# Shaping a minibinder against a Deinococcus aminopeptidase

The target was an M1 family aminopeptidase from Deinococcus, represented by a sequence that may cover just one domain. Its binding site was a largely helical surface, rich in aromatic and aliphatic side chains and bordered by loops and charged residues.

Target sequence: MTPANWQDIWLSEGFATYFEDLWVARDAASLKQRVLTRLNKAQASRMPAPYVTLRHDLFAPRVYQRGALVLHALRATVGDAAFQRFLRGYYQRFAYKNVSTPDFIRAAAELTGKPSVTLMLQRWIYDAVMPPFPKS

Starting minibinder, 72 residues: SPSFFEIILIIVRPRLKKNKGEDKKSLEEKVFKELKKELKKSGNYNELVEQILLIVLPMAVNKVFEEEKEKN

Computed backbone of the complex, before any changes:
């Protein structure tokens, strides 16, 4: 699957960066520390939203750092079981197709069965000010 | 340490060069089988890792194909 538009590049780079976090972390504590490090860097730099509106931002840190944090925040919000259901359905729905940011948000709300996910993701993906990370 | 995306690129590039004319989907399947095998050996394999790999692997393969176009 590929981003439908260049502004949706965070979908590709966010998933890739999220996977790197899983790959490097050997356990839950290590993964939590990696997420905390990304959160602290994004907050300290007032890192803008992962959805880009300027072509020169296509590979800026916001795409990777805030992009991966969208996925970590979603997982923390819905829990592992719902997150895994989302990933299975997301792949089946969009494999070998183009995917837009609205497609991602709609799929996440539908496949997790949690309508509140729509607003949560809109804030994480579009808001210049990063929302608070979900408490678990 | 190299990013996961860089690791995938390291695996994909030689296979595209060795098998010129192979389509993206066929190459993805070959690379997926190899990465799954390596992840199982390292003990880092589970359903979550597999699901994310299925999502990101086509991106890496497409990047290598675009790189080869630019060289021509």
């Amino acid at each position: 699957m590929t981003p439908a538009n260049w502004q949706d590049i965070w979908l590709s780079e966010g998933f890739a960066t999220y996977f790197e976090d899983l790959w490097v972390a050997r356990d839950a504590a290590s993964l939590k520390q990696r997420v905390l490090t990304r959160l602290n860097k994004a907050q300290a730099s007032r890192m803008p939203a992962p959805y880009v509106t300027l072509r020169h931002d296509l590979f800026a840190p916001r795409v990777y750092q805030r992009g991966a944090l969208v996925l970590h925040a979603l997982r923390a919000t819905v829990g592992d079981a719902a997150f895994q259901r989302f990933l299975r359905g997301y792949y089946q729905r969009f494999a070998y197709k183009n995917v837009s940011t609205p497609d991602f948000i709609r799929a996440a709300a539908e496949l997790t069965g949690k309508p509140s996910v729509t607003l949560m993701l809109q804030r994480w993906i579009y808001d210049a000010v990063m929302p608070p990370f979900p408490k678990s | 340490s190299p990013s996961f995306f860089e690791i995938i690129l390291i695996i994909v590039r030689p296979r595209l060069k060795k098998n010129k004319g192979e389509d993206k989907k066929s190459l993805e399947e070959k690379v997926f089988k190899e990465l799954k095998k390596e992840l199982k050996k390292s003990g880092n394999y589970n359903e979550l890792v597999e699901q994310i790999l299925l999502i990101v692997l086509p991106m890496a393969v497409n990047k290598v194909f675009e790189e080869e176009k630019e060289k021509n």

Nothing was measured in a laboratory: every structure was predicted, and every effect was judged from the computed interface. Each trial altered the working design, meaning the best design so far, and changes were carried forward only when they improved on it.

## The third helix and its neighbors

Trial 1 combined L53K and I55P in the binder's third helix. Leu53 had rested on target Phe19, and Ile55 on target Met1, Phe15, Leu87 and Tyr91. Taken together, the changes appeared to disfavor predicted binding. The binder could no longer be placed reliably on the target. Proline may have disturbed the helix, or lysine may have brought a charge onto a nonpolar surface.

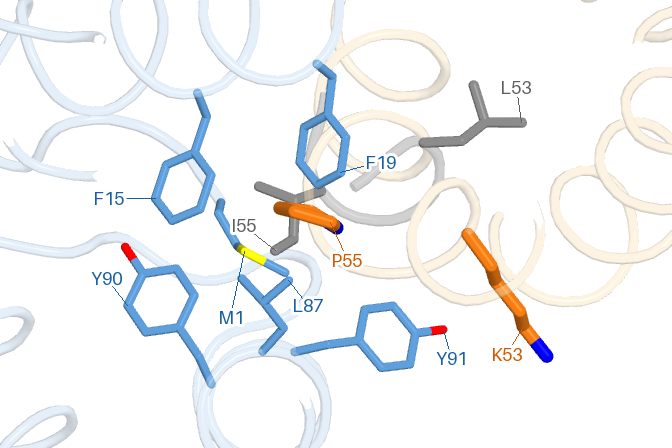
I55P and L53K near target Phe15, Phe19, Leu87 and Tyr91, with old side chains in gray, new ones in orange and target residues in blue. These views use one predicted model apiece and draw its polar contacts as dashes; only those that persist from model to model count as bonds in the text.

Trial 2 evaluated L48R with I55L. Binder Leu48 had lain against target Leu22 and Phe83, while Ile55 occupied the patch around target Phe15. This binder was predicted to bind more weakly than the working design. No dependable arrangement emerged. Arginine plausibly suited its hydrophobic neighbors poorly, although the different branching of leucine at position 55 could also have mattered.

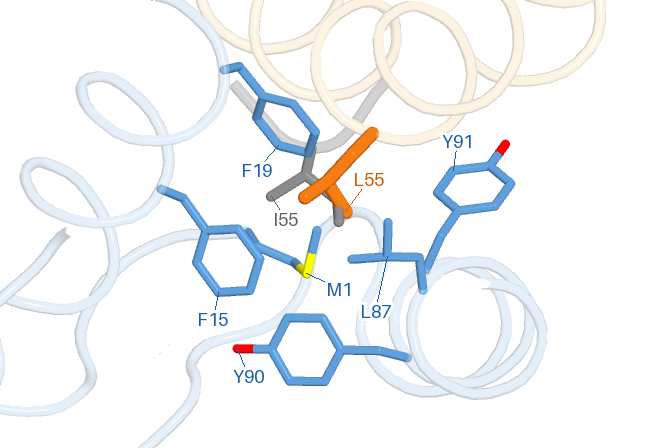
I55L among target Met1, Phe15, Leu87 and Tyr91.

Trial 3 paired S3D with L48V. Binder Ser3, in the opening loop, had only grazed target Glu20, whereas Leu48 met target Leu22 and Phe83. With both changes in place, the binder underperformed the working design in the prediction. Its position was too uncertain to assign contacts, but the shorter valine may have failed to reach leucine's partners.

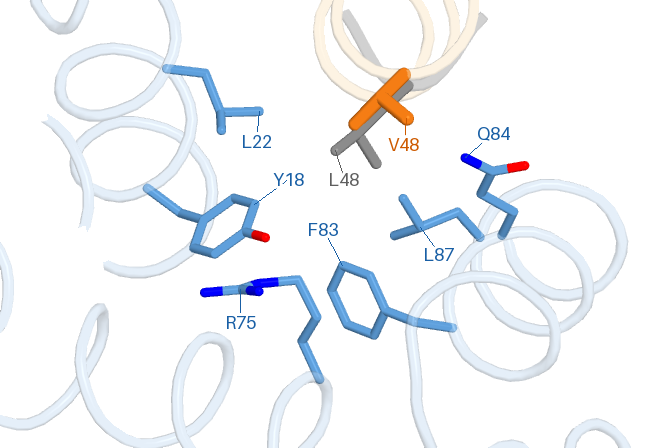
L48V beside target Tyr18, Leu22 and Phe83.

Trial 4 made one change, L54F, where the binder's leucine had leaned on target Tyr91. Modelled binding under L54F was impaired. The complex had no reliable geometry, so contacts could not explain the loss. One possibility was that the larger, rigid ring fitted poorly beside the tyrosine.

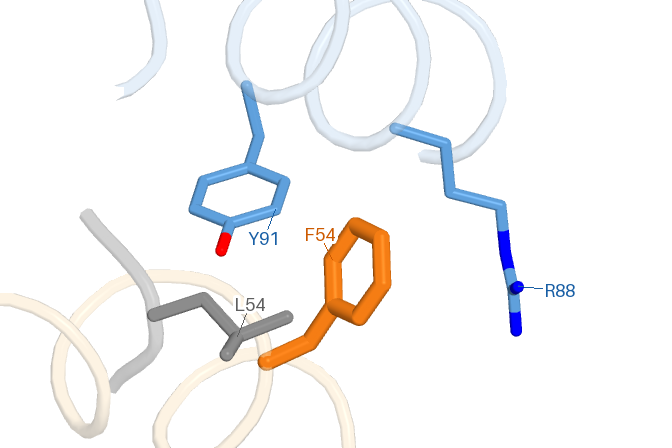
L54F next to target Arg88 and Tyr91.

Trial 5 introduced E28M and L48A. Glu28, in the binder's second helix, had brushed target Tyr96, and Leu48 had covered target Leu22 and Phe83. As a pair, the changes appeared to weaken predicted binding. The placement was again uncertain, perhaps because alanine removed most of leucine's packing surface. The starting sequence remained the working design.

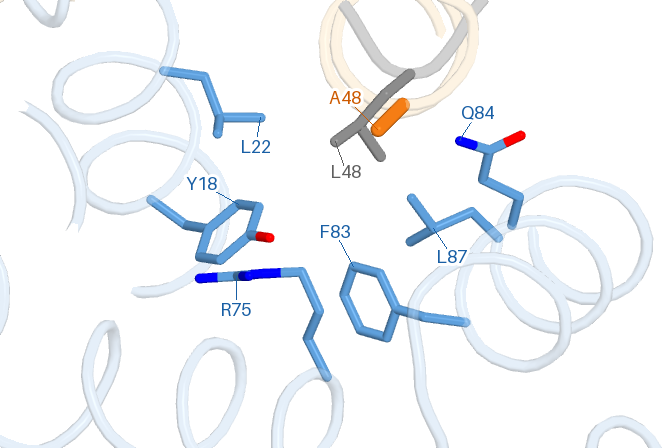
L48A facing target Leu22, Phe83 and Leu87.

## The two ends of the third helix

Trial 6 evaluated M59Q with N62Q. Binder Met59 had touched target Ser12, while Asn62 had no consistent partner. This binder was predicted to bind far more strongly than the working design, and both changes were kept. Gln59 still touched Ser12, Gln62 still lacked a steady contact, and binder Leu35 now reached target Trp23. A polar amide may have suited the serine's surroundings better than methionine, but the contacts did not explain so large a gain or show which change supplied it.

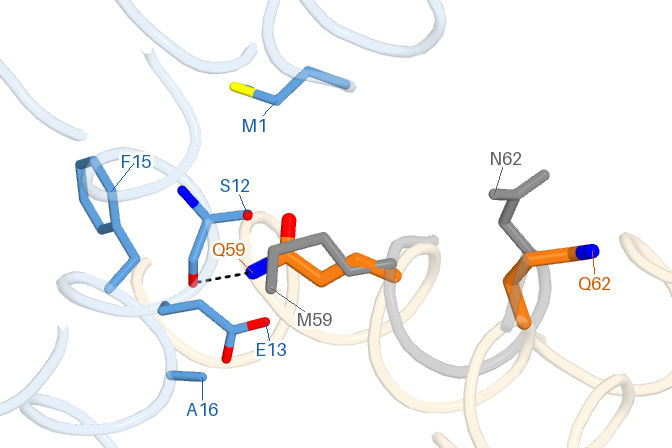
M59Q and N62Q with target Met1, Ser12 and Glu13.

Trial 7 tested L48E, replacing a binder leucine that now rested on target Phe83. With L48E in place, the binder was expected to underperform the working design. The glutamate formed a hydrogen bond to target Tyr18 and touched Leu22 and Gln84, but left Phe83. That bond probably did not repay the cost of drawing a charged group partly out of water.

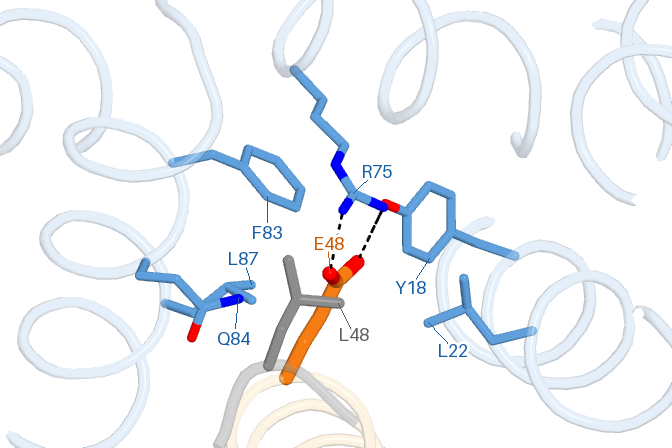
L48E amid target Tyr18, Leu22, Phe83 and Gln84.

Trial 8 made P58S, at a third-helix proline that had only skimmed target Tyr96. Computed binding under P58S was greatly improved, and the change joined the working design. Ser58 hydrogen-bonded to the backbone of target Met1 and lay against Tyr91. Elsewhere, binder Lys24 and Lys25 met target Tyr96, and the backbone of binder Phe4 bonded to target Glu20, while binder Ile7 and Leu35 left target Trp23. Proline lacks the backbone NH used in helical hydrogen bonding, so serine may have both relaxed the helix and added a useful polar contact.

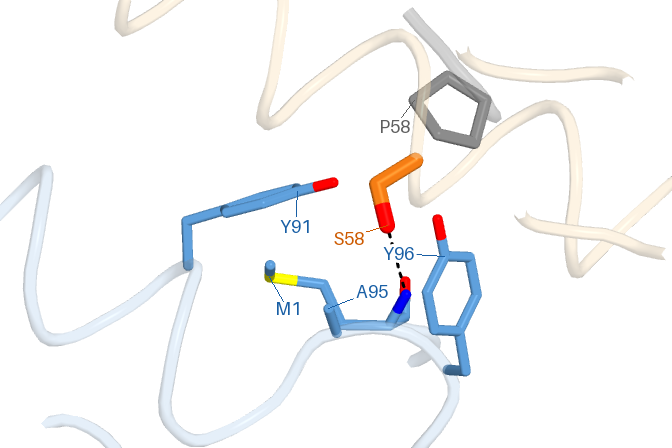
P58S near target Met1, Tyr91, Ala95 and Tyr96.

## The hydrophobic center and its rim

Trial 9 combined V49P and I55F. Binder Val49 had contacted target Phe19, Leu22 and Trp23, and Ile55 had nestled among target Met1, Phe15, Leu87, Tyr90 and Tyr91. Together, the changes appeared to disfavor predicted binding strongly. Pro49 lost Trp23, Phe55 lost Leu87, and binder Leu48 moved from target Leu22 and Phe83 to Phe19 and Trp23. This suggested a displaced helix, caused by the proline, the bulky ring or both.

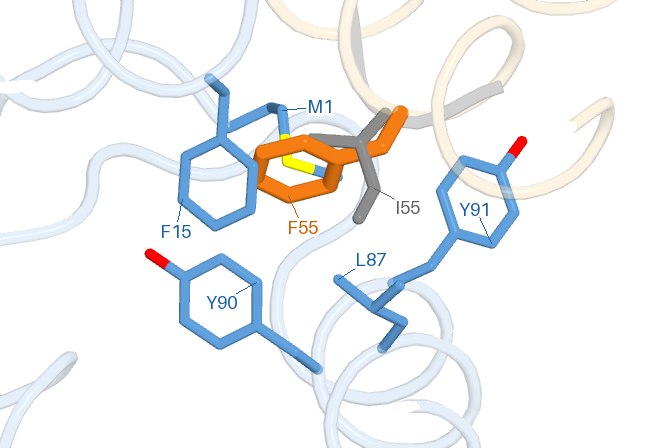
I55F surrounded by target Met1, Phe15, Leu87, Tyr90 and Tyr91.

Trial 10 evaluated K24A and E28R in the second helix. Binder Lys24 had lain along target Tyr96, and Glu28 by now packed against and hydrogen-bonded to target Tyr91 and Tyr96. This binder was predicted to bind about as strongly as the working design. Ala24 made no lasting contact, but Arg28 bonded to both tyrosines. A tyrosine hydroxyl can donate or accept a hydrogen bond, which may explain why reversing the charge was tolerated.

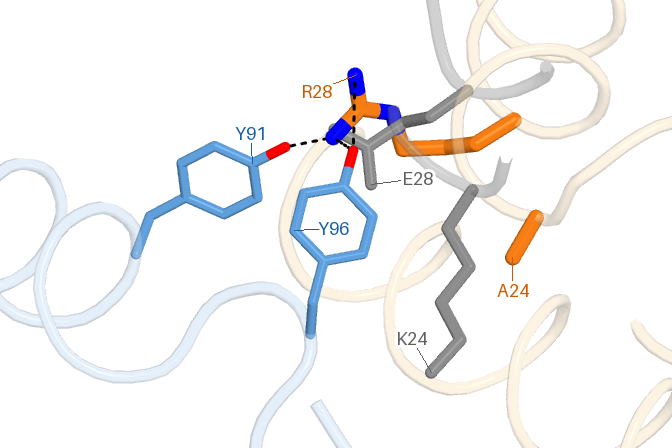
E28R and K24A beside target Tyr91 and Tyr96.

Trial 11 paired G43Q with V56A. The binder's loop residue Gly43 had scarcely reached target Trp23, and Val56 had sat on target Phe15 and Ala16. With these changes in place, the binder roughly matched the working design in modelled binding. Gln43 found no steady partner, and Ala56 retained only Ala16. New contacts from binder Phe5 to target Ala16 and binder Leu39 to target Phe19 may have compensated.

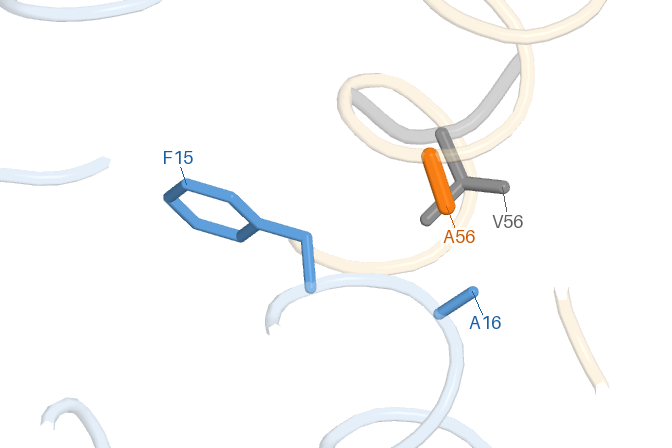
V56A against target Phe15 and Ala16.

Trial 12 introduced K24E and N44R. Binder Lys24 had contacted target Tyr96, while Asn44, in a loop, had lightly touched target Trp23, Ala25 and Arg26. Predicted binding under this pair was essentially preserved. Glu24 stayed on Tyr96, and Arg44 packed against Trp23 and bonded to its backbone. Repulsion from nearby target Arg26 may have cancelled any benefit.

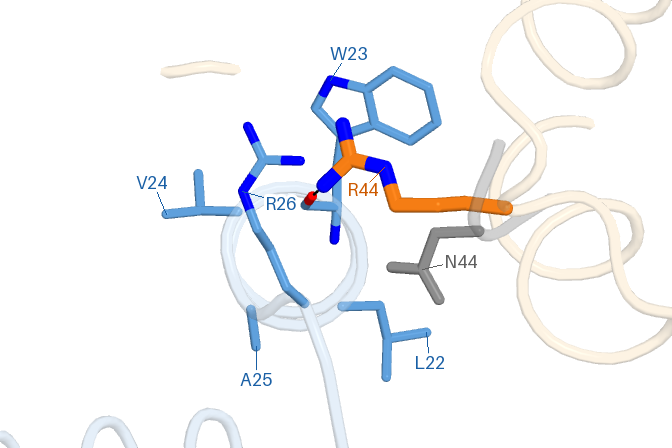
N44R alongside target Trp23, Ala25 and Arg26.

Trial 13 made L48F, where the binder's leucine now touched target Leu22, Phe83 and Gln84. Taken on its own, L48F appeared neutral for predicted binding. The ring kept Phe83 and Gln84 and exchanged Leu22 for target Arg75 and Asp80. The site seemed to have room for a larger uncharged side chain without rewarding it.

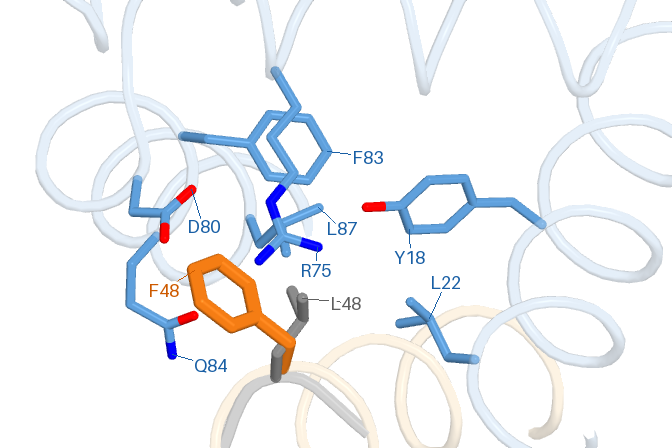
L48F among target Leu22, Arg75, Asp80, Phe83 and Gln84.

Trial 14 evaluated E28M with I55V. Binder Glu28 had bonded to target Tyr91 and Tyr96, and Ile55 had filled the patch between target Phe15 and Tyr91. This binder was expected to bind about as well as the working design. Met28 touched both tyrosines without hydrogen bonds, suggesting that those bonds were dispensable. Val55 lost target Leu87 and Tyr91 but kept Met1, Phe15 and Tyr90, perhaps because it branches like isoleucine. Binder Ser58 also lost its bond to target Met1, hinting that the gain from P58S did not rest on that bond alone.

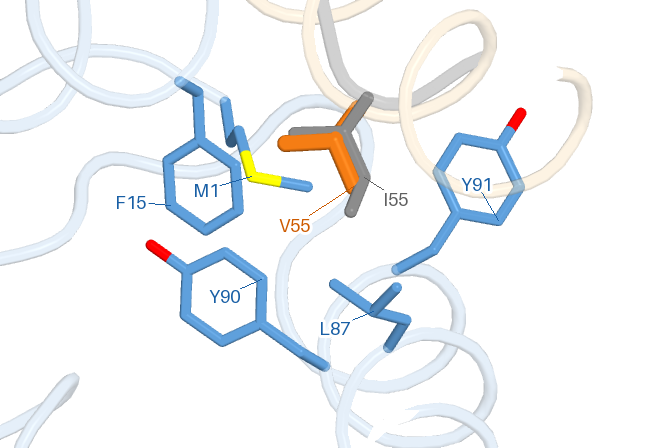
I55V near target Met1, Phe15, Leu87, Tyr90 and Tyr91.

Trial 15 combined E28D and L48Q. Binder Glu28 had bridged target Tyr91 and Tyr96, and Leu48 had met target Leu22, Phe83 and Gln84. With both in place, the binder approximately matched the working design in computed binding. The shorter Asp28 reached only Tyr96. Gln48 bonded to target Tyr18 and packed against it, Leu22 and Phe83. Glutamate had fared worse here despite its similar shape, which pointed to charge as the difficulty, although the surrounding designs differed.

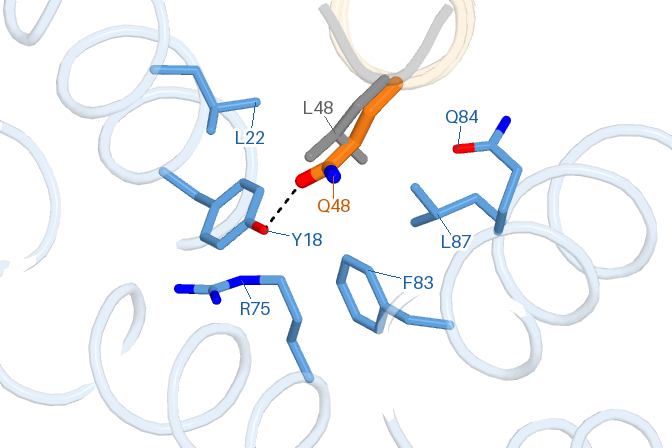
L48Q next to target Tyr18, Leu22 and Phe83.

## The edges at target Trp23 and Met1

Trial 16 paired L39F with Q62G. Leu39, in the binder's second helix, had rested on target Trp23. Binder Gln62 by this stage bonded to target Thr2 and the backbones of Met1 and Lys97, and also touched Tyr96. Predicted binding under these changes was improved, and both were kept. Phe39 spanned target Phe19 and Trp23, and binder Asn44 now packed against Trp23 and bonded to its backbone. Gly62 merely grazed Thr2, and binder Ile55 lost its contact with Met1. Broader aromatic packing may have outweighed the lost hydrogen bonds, but neither change was tested alone.

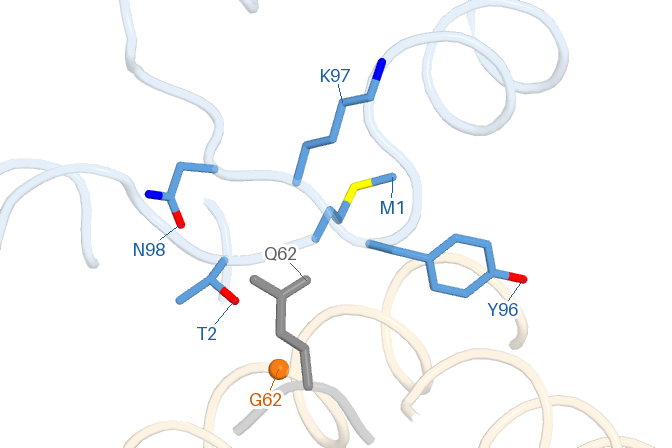
Q62G beside target Met1, Thr2, Tyr96 and Lys97.

## The whole interface

The best design carried L39F, P58S, M59Q and N62G, the last by way of glutamine. It was predicted to bind far better than the starting design, with a confidently modelled interface.

Final sequence: SPSFFEIILIIVRPRLKKNKGEDKKSLEEKVFKELKKEFKKSGNYNELVEQILLIVLSQAVGKVFEEEKEKN

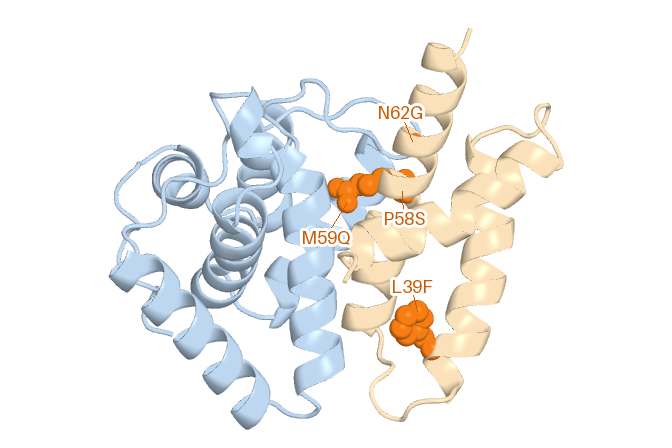
The whole final complex, with the target in pale blue, the binder in pale orange and side chains that differ from the start as orange spheres.

The predictions favored a binder whose third helix laid Leu48, Val49, Ile52, Leu53, Leu54 and Ile55 across target Phe15, Phe19, Leu22, Phe83, Leu87 and Tyr91. Binder position 48 suited a fairly large, uncharged side chain such as leucine, phenylalanine or glutamine. Position 54 preferred leucine to phenylalanine, and position 55 accepted isoleucine or valine.

Around that center, the predictions favored serine over proline at binder position 58. Glutamine at 59, by target Ser12, and phenylalanine at 39, against target Phe19 and Trp23, were also favored, though each arrived alongside a change at 62. Binder positions 24, 28, 43, 44 and 56 tolerated substitution in the later working design.

The predictions argued against a charge at binder position 48. Less certainly, because the changes came in pairs, they also argued against a small residue at 48, lysine at 53, leucine or phenylalanine at 55, and proline at 49 or 55 within the main binding helix.